Designing an antibody Fv against a DICT domain-containing protein

An arginine on a helix, ringed by residues from both chains of the starting antibody, is the most distinctive feature of this site on a DICT domain-containing protein from Anaerolineae. Nothing here is measured: the structures and the binding outcomes are all computer predictions.

Target sequence: MTITIDSTFSVYQLLQRIQQEPLTLRDRASMTRISYTIEDATRLNRARNRIFVGFQRYSKMLPQVQRYREIIPFAESVYVFGVPDVELPALERVVYVPLAPNDYLSKEWFVISAGPQFNSALCSNERTQIDDPDASRRFEGLWTFNQEMVDILQNWLSSAVDAQPLANHTR

Starting Fv: VH: EVQLVQSGAEVKKPGASVKVSCKASGYTFTSYQMYWVRQAPGQGLEWIGEIFPWISYTNFNEKFKSRATLTVDTSTSTAYLELSSLRSEDTAVYYCARFSAFDYWGQGTLVTVSS VL: DIQMTQSPSSLSASVGDRVTITCKASQNVSHFLAWFQQKPGKAPKGLIRSFTDLLSGVPSRFSGSGSGTDFTLTISSLQPEDFATYYCQQNYKVPVTFGQGTKVEIK

Here is the predicted structure of the unmutated complex.
């Protein structure tokens, strides 16, 4: 069974359209600090959340694999999105969602965490190139704690993952 | 396969309202936003707005925001555009569209506004 | 609002010609750039998404290129069925906007 995402799905676009807040331009260091804040609700505070993360490419997840080994025991589930440019280890409760290089999601850095006690989403589109020096990389996006917005994002991503031409029927 | 079938042409007087329907088939209606675009005779394409059928959320071009209403009926997979306080410059072909990995447009609905 | 400016507004060409149409955005639209073809009396038809990706069923003589604010649609060898009006579209920010169109006519 192969998971296939519509090439025009974009969590950046969806959040920007439904929240209609001013976008923030952030550097990579800021994106990382926010991502860790969202992840730490599960890693440190044990929120049993569904987590959807976009790395753009699987190779960008490699430095984070140990951190995700710390998250997984407490998460309900983890969905990792990226272009499969490297092989990632099989991890319990992790679903790897392969992207094509031209997919909208392949240019997006996102961390979406949803659950009964904690909800947050960081959704962004990269304005620079993924292979630019890290210090020069810039991301335009939104960060929210609004449960309604986070639920819209997670439900849409869940439906998109399940709504394959040959995949399971959603719900 | 995927089809977007729109209601028929309308002739209206200035000040009236029109409601154009767009019935979708061949795909999961609640998984994609529906766009509304119009084209005045001899002119380019103008985005009116969009609706997210699974949450009924809408965005509008500011030009139309006070006069346009977008709705859906998910039980019939049908989207609706209602445009009120019609003027002669609202004479156009109105399209619904789904923009995704595959591009689908309705056949268009000519709305003519004349006294 | 992001303004999309196409150039030229019209052109005349012969079958077999290489045709190039440009689209300039007033601000960076990232990869959220599409191209559409429209024949008289018909609904538009998508050609390219994500500024380079051909949609299914679109002939390989069509190609897209560019980045950020400057985008190009190229028809490598014009065919009789390619005489139409072409539009670019940005879908990065609301309102979604189109270029004014480029009409490609028989010389």
């Amino acid at each position: 069974m192969t998971i296939t995402i519509d090439s025009t799905f974009s969590v950046y676009q969806l959040l920007q359209r439904i929240q209609q807040e001013p976008l923030t331009l952030r550097d990579r260091a800021s994106m990382t600090r926010i991502s860790y804040t969202i992840e730490d609700a599960t890693r440190l505070n044990r929120a049993r959340n569904r987590i959807f993360v976009g790395f753009q490419r699987y190779s960008k997840m490699l430095p984070q694999v140990q951190r995700y080994r710390e998250i997984i025991p407490f998460a309900e589930s983890v969905y990792v999105f990226g272009v499969p440019d490297v092989e990632l280890p099989a991890l319990e409760r992790v679903v790897y969602v392969p992207l094509a290089p031209n997919d909208y999601l392949s240019k997006e850095w996102f961390v979406i965490s949803a659950g009964p006690q904690f909800n947050s989403a960081l959704c962004s589109n990269e304005r620079t190139q993924i292979d630019d020096p890290d210090a020069s990389r810039r991301f335009e996006g939104l960060w929210t704690f609004n449960q309604e917005m986070v639920d819209i994002l997670q439900n849409w991503l869940s439906s998109a993952v399940d709504a394959q031409p040959l995949a399971n029927h959603t719900r | 396969e995927v089809q977007l079938v729109q209601s028929g042409a309308e002739v209206k007087k200035p000040g009236a309202s029109v409601k154009v329907s767009c019935k979708a088939s061949g795909y999961t209606f609640t998984s994609y936003q529906m766009y509304w675009v119009r084209q005045a005779p001899g002119q380019g394409l103008e985005w009116i707005g969009e609706i997210f059928p699974w949450i009924s959320y809408t965005n509008f071009n500011e030009k139309f925001k006070s006069r346009a209403t977008l709705t859906v009926d998910t039980s019939t997979s049908t989207a609706y555009l209602e445009l009120s306080s019609l003027r002669s410059e609202d004479t156009a072909v109105y399209y619904c569209a789904r923009f995704s990995a595959f591009d689908y447009w309705g056949q268009g609905t000519l709305v003519t506004v004349s006294s | 609002d992001i303004q999309m400016t196409q150039s030229p507004s019209s052109l005349s060409a012969s079958v077999g010609d290489r045709v190039t149409i440009t689209c300039k955005a007033s601000q960076n639209v990232s990869h959220f750039l599409a191209w559409f073809q429209q024949k008289p009396g018909k609904a538009p038809k998508g050609l390219i998404r994500s500024f380079t990706d051909l949609l299914s069923g679109v002939p390989s003589r069509f190609s897209g290129s560019g980045s950020g604010t400057d985008f190009t649609l190229t028809i490598s060898s014009l065919q009789p069925e390619d005489f139409a009006t072409y539009y670019c579209q940005q879908n990065y920010k609301v309102p979604v906007t189109f270029g004014q169109g480029t009409k490609v006519e028989i010389k």

Numbering is sequential along each chain. H: and L: mark the antibody's heavy and light chains, and residues without a prefix belong to the target. The arginine is R17. Each trial is made from the current lead, initially the starting Fv, and ranked against it.

Trial 1 is L:N28→Y/L:V94→Y. In CDR-L1, L:N28 rests against R127 and hydrogen-bonds to it through the backbone, while L:V94 in CDR-L3 lies against R17. The variant ranks far lower. The prediction finds no reliable placement for it, so its contacts are unknown. A tyrosine may be too large beside R17, though either edit could be responsible.

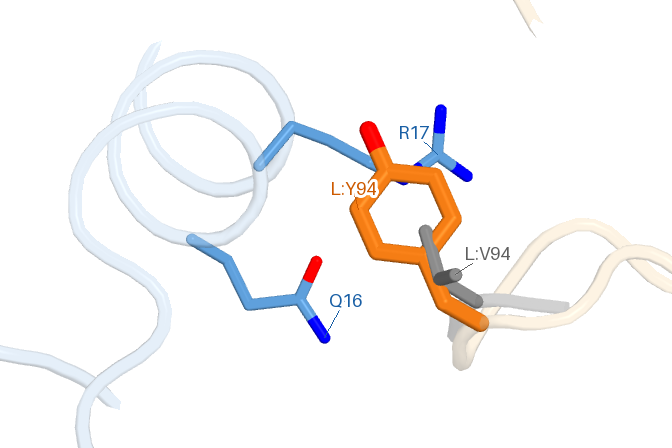
L:V94→Y near Q16 and R17, overlaid on the lead's pose, with the old side chain gray, the new one orange and target residues blue. Throughout, dashed lines are the polar contacts of just the one model drawn; a bond that most other predictions lack is treated as absent in the text.

Trial 2 is H:N59→S/H:F99→L. H:N59 in CDR-H2 hydrogen-bonds to Q20 and the R17 backbone, and H:F99 in CDR-H3 only grazes T8. This pair ranks far lower. The serine makes no consistent contact, the leucine still grazes T8, and H:Y32 loses its bond to D6. Serine is probably too short to replace the amide, even though H:Y57 picks up contact with R17.

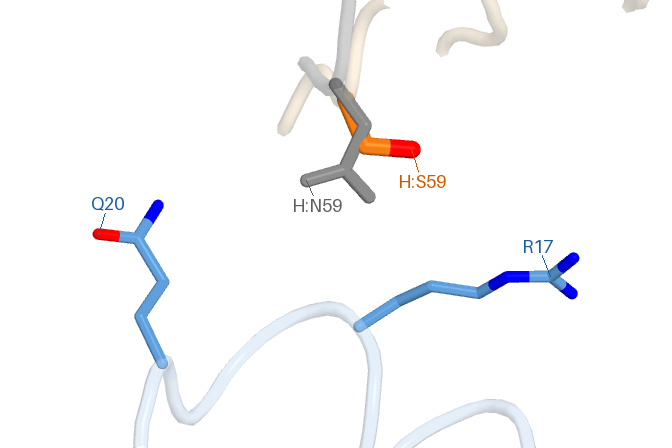
H:N59→S with R17 and Q20.

Trial 3 combines H:F52→W/L:N91→H. The CDR-H2 phenylalanine sits against L14 and R17. L:N91, in CDR-L3, bonds to Q13 and R17 through its backbone and to R17 through its side chain. The result ranks far lower. The tryptophan keeps L14 but trades R17 for W156, and the histidine keeps the backbone bonds while its side chain engages Y104. Both side chains leave R17, which may outweigh their new contacts.

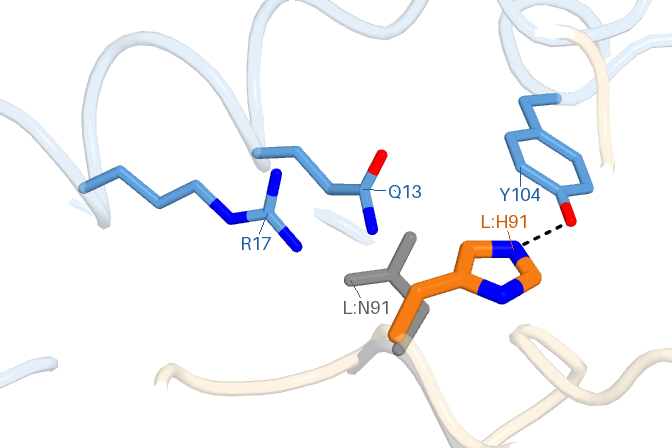
L:N91→H with Q13, R17 and Y104.

Trial 4 is H:E50→L/L:R49→M. H:E50 in CDR-H2 forms a salt bridge with R17, and the framework residue L:R49 touches T8. The design ranks far lower, and its position on the target is uncertain. Leucine cannot balance the arginine's charge, a likely cause, although the methionine may contribute.

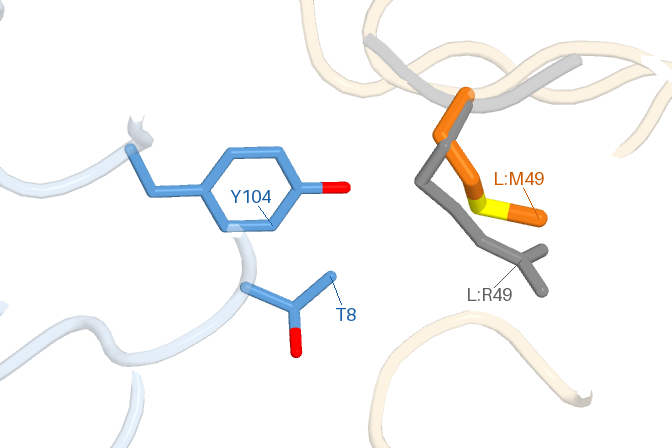
L:R49→M near T8 and Y104, overlaid on the lead's pose.

Trial 5, H:E50→T/H:Y57→E, replaces the same glutamate along with a CDR-H2 tyrosine that lies against I18 and bonds to its backbone. It ranks far lower, again without a dependable model of the complex. Both replacements of H:E50 remove its charge, suggesting that the salt bridge matters and that an acid at H:57 is no substitute. Losing the ring beside I18 may also hurt.

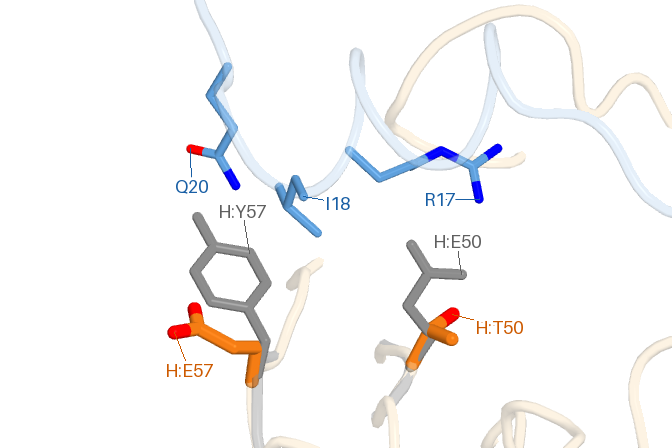
H:E50→T/H:Y57→E near R17, I18 and Q20, overlaid on the lead's pose.

Trial 6 is H:Y57→H/L:N91→T, changing the tyrosine on I18 and the asparagine bonded to Q13 and R17. The variant ranks higher and becomes the current lead. The histidine stays against I18 and now bonds to the R17 backbone. The threonine keeps the backbone bonds to Q13 and R17 but lacks the side-chain bond, which therefore seems dispensable. Compact residues may fit better around R17, but neither edit can be credited alone.

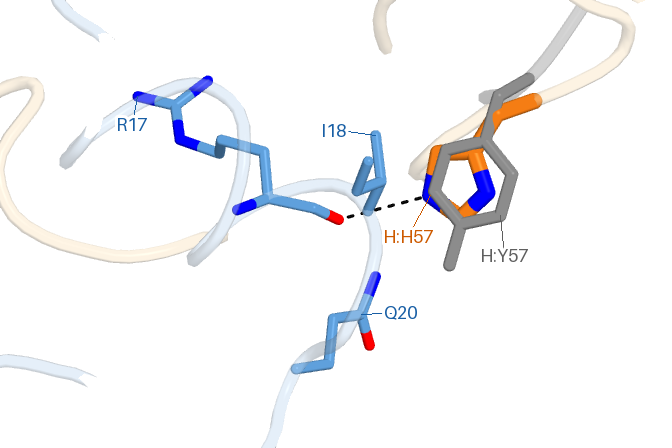
H:Y57→H with R17, I18 and Q20.

Trial 7 is H:S31→D/L:Y92→E. The backbone of H:S31 in CDR-H1 bonds to W156, and L:Y92 in CDR-L3 bonds to R127 and E140. The pair ranks lower. The aspartate keeps the W156 bond and adds one to S159. The glutamate bonds to Y12 and forms a salt bridge with R127, but it sits near the negative E140, L:K93 comes close to the positive R127, and L:N28 loses its R127 bond. These costs may exceed the gains, or the aspartate may dislike its largely nonpolar surroundings.

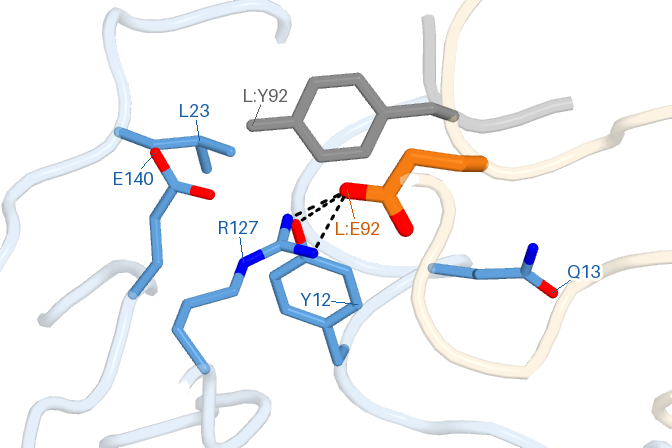
L:Y92→E with Y12, Q13, L23, R127 and E140.

Trial 8 pairs H:W54→Y/L:S50→F. The CDR-H2 tryptophan nestles against L14 and W156, while the CDR-L2 serine brushes Y104 and K107. This design ranks far lower, and the prediction cannot settle on a binding mode. Tyrosine may cover the hydrophobic patch less well, or phenylalanine may be too bulky for the serine's place.

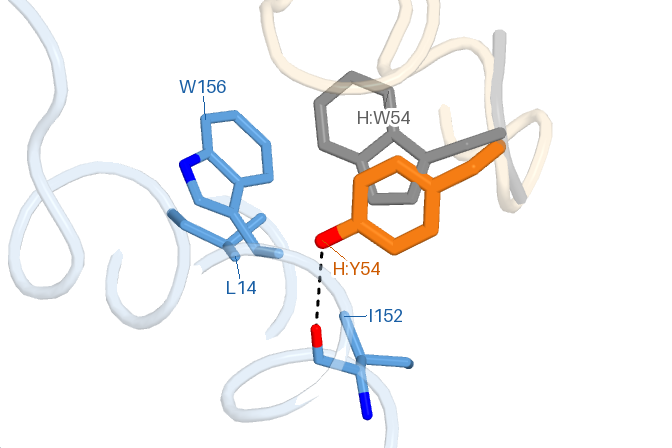
H:W54→Y with L14, I152 and W156.

Trial 9 is H:S31→W/H:A101→E. The serine offers its backbone bond to W156, and the CDR-H3 alanine has only marginal contact with T8 in the current lead. The variant ranks higher, and both edits carry forward. The tryptophan keeps the W156 bond and spreads across F9, S159, A160, A163 and L166. The glutamate touches S7 and makes a backbone bond to D6, though its charge lies near that aspartate, and L:R49 loses a bond to S7. Burying the mostly nonpolar patch is the likeliest benefit, but it is not tested separately.

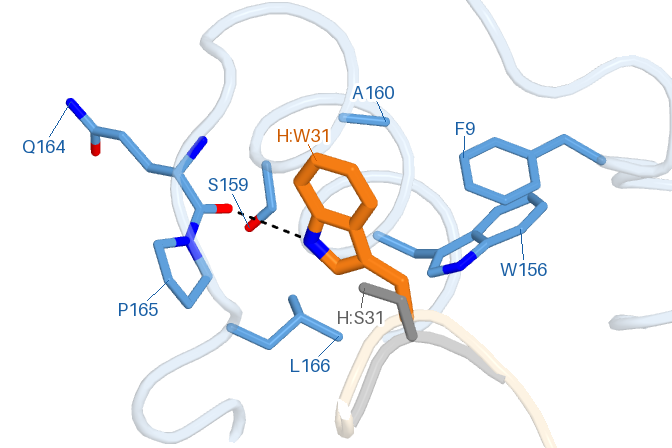
H:S31→W with F9, W156, S159, A160 and Q164 to L166.

Trial 10 is H:T30→Y/L:N28→Q. H:T30 in CDR-H1 has no regular target contact, and L:N28 bonds to R127. The combination ranks lower. The tyrosine finds no partner, while the glutamine keeps the bond and also leans on R127. H:W31 shifts from F9 and A160 toward N155 and W156, and H:E50 sits less closely against R17, so the cost may be indirect.

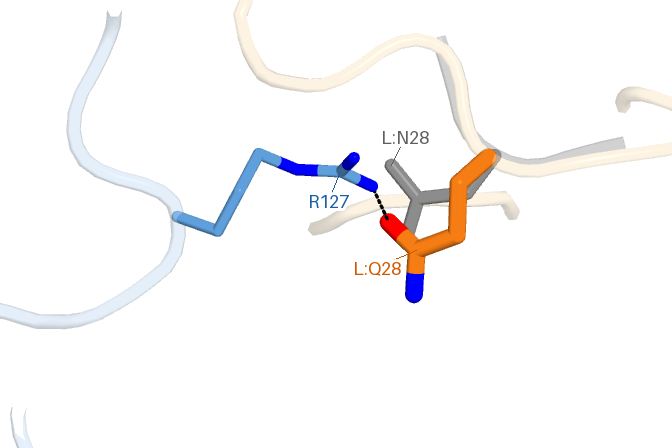
L:N28→Q with R127.

Trial 11 is H:T28→S/H:I55→V. The CDR-H1 threonine has no lasting target contact, and the CDR-H2 isoleucine touches I152. The variant ranks lower. The serine stays unengaged and the valine still reaches I152, so the edited residues' contacts do not explain the drop. H:W31 again slides off F9 and A160, which may be part of it.

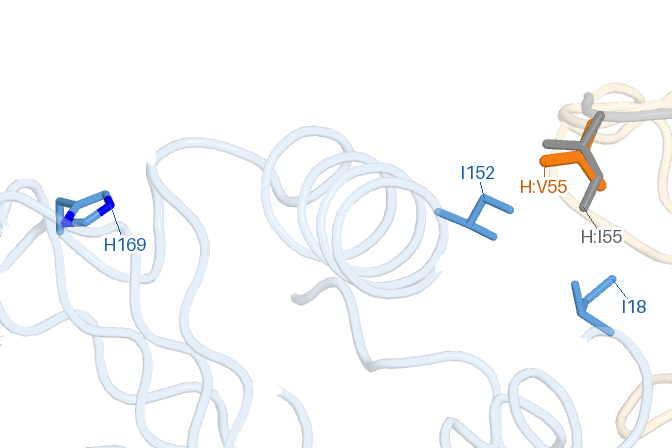
H:I55→V with I18, I152 and H169.

Trial 12, H:Y32→N/L:F32→L, changes an aromatic residue in each chain's first CDR. H:Y32 bonds to D6 and lies against D6 and F9, while L:F32 contacts Y12, Q13, Y104 and N125. It ranks far lower. The antibody moves on the target, leaving the asparagine bonded to T8 and the leucine against Q16. H:W31 loses its W156 bond and H:W54 leaves L14. One or both rings probably hold the Fv in register.

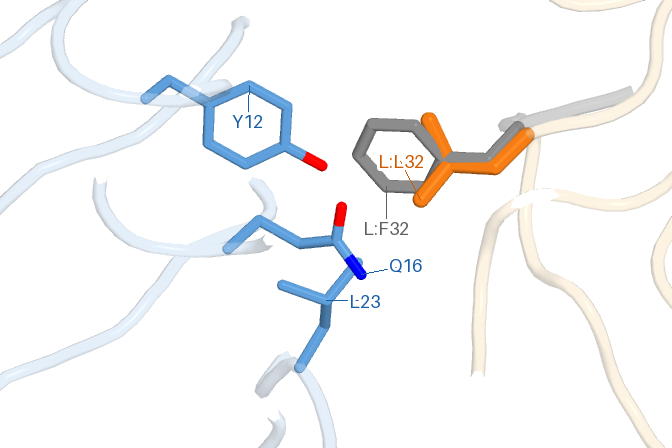
L:F32→L with Y12, Q16 and L23, the earlier binder overlaid on the variant's pose.

Trial 13 is H:W31→T/H:N59→Y. The tryptophan covers the patch around F9 and A160, and the asparagine bonds to Q20 and the R17 backbone. The design ranks far lower and has no trustworthy predicted placement. Threonine cannot span that patch, but the early leads manage with serine there, so losing the asparagine may matter more, in line with trial 2.

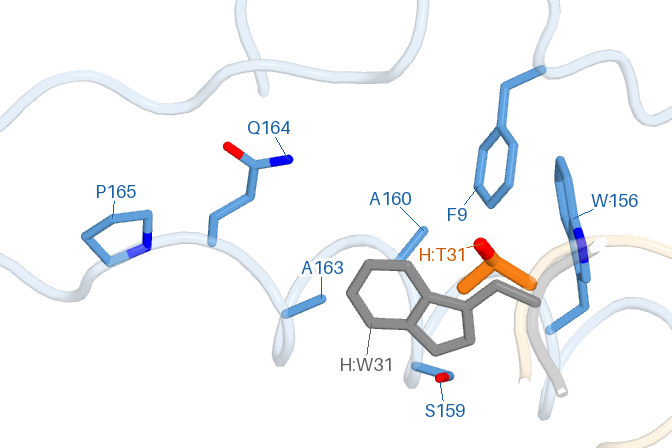
H:W31→T with F9, W156, S159, A160 and A163 to P165.

Trial 14 is H:W54→F/L:H31→Y. H:W54 rests on L14 and W156, and L:H31 in CDR-L1 on Y104 and K107. The pair ranks far lower. The tyrosine keeps those neighbors and adds N125 and a bond to the Y104 backbone. The phenylalanine, however, only skims I152 and W156, while H:F52 loses R17 and H:Y32 loses F9. Together with trial 8, this suggests that H:54 needs the larger indole ring.

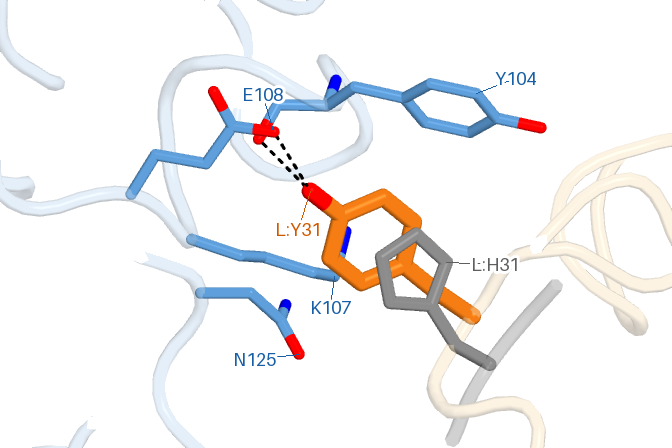
L:H31→Y with Y104, K107, E108 and N125.

Trial 15 is H:S100→G/L:Y92→D. The CDR-H3 serine lightly touches D6 and T8. The tyrosine bonds to R127 and E140, and through its backbone to Q16. The variant ranks higher and takes over as the current lead. Glycine is just as peripheral as serine. The aspartate keeps the Q16 bond, bonds to Y12 and forms a salt bridge with R127, despite the nearby E140, and L:K93 now touches L23. These contacts closely resemble those of the glutamate in trial 7, so they do not explain the different outcome. The shorter acid, the glycine's flexibility or the different residue at H:31 could account for it.

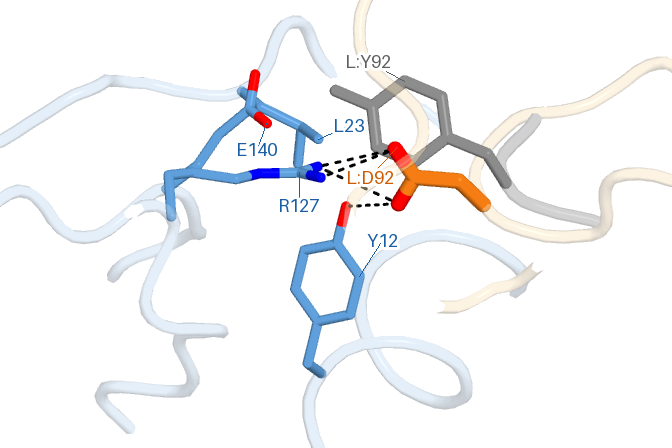
L:Y92→D with Y12, L23, R127 and E140.

This last lead is the best design overall. It carries H:S31→W/H:Y57→H/H:S100→G/H:A101→E/L:N91→T/L:Y92→D and ranks far higher than the starting Fv, with a confidently predicted interface.

Final Fv: VH: EVQLVQSGAEVKKPGASVKVSCKASGYTFTWYQMYWVRQAPGQGLEWIGEIFPWISHTNFNEKFKSRATLTVDTSTSTAYLELSSLRSEDTAVYYCARFGEFDYWGQGTLVTVSS VL: DIQMTQSPSSLSASVGDRVTITCKASQNVSHFLAWFQQKPGKAPKGLIRSFTDLLSGVPSRFSGSGSGTDFTLTISSLQPEDFATYYCQQTDKVPVTFGQGTKVEIK

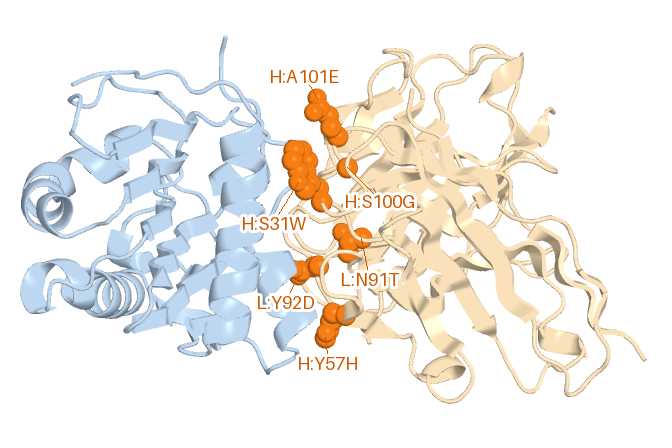
The whole final complex, with the target pale blue, the binder pale orange and side chains that differ from the start as orange spheres.

Because every edit comes in a pair, preferences at single positions are inferences. The predictions favor a binder that encloses R17, with an acid at H:50, an amide at H:59 reaching Q20 and the R17 backbone, phenylalanine at H:52, histidine at H:57 and compact side chains at L:91 and L:94. They favor tryptophans at H:54 and H:31 over the nonpolar surface formed by F9, L14, W156 and A160, with isoleucine at H:55 against I152. Aromatic rings at H:32 and L:32 appear to steady the complex at D6 and F9 on one side and Y12 and Y104 on the other. An aspartate at L:92 can pair with R127, with L:K93 forming a salt bridge to the neighboring E140.

The changes to avoid, by these predictions, are removing the charge at H:50, replacing H:N59, shrinking the rings at H:54 or the two 32 positions, and adding bulk around R17. Extra hydrogen bonds or salt bridges do not by themselves ensure stronger predicted binding, especially when the surrounding packing loosens.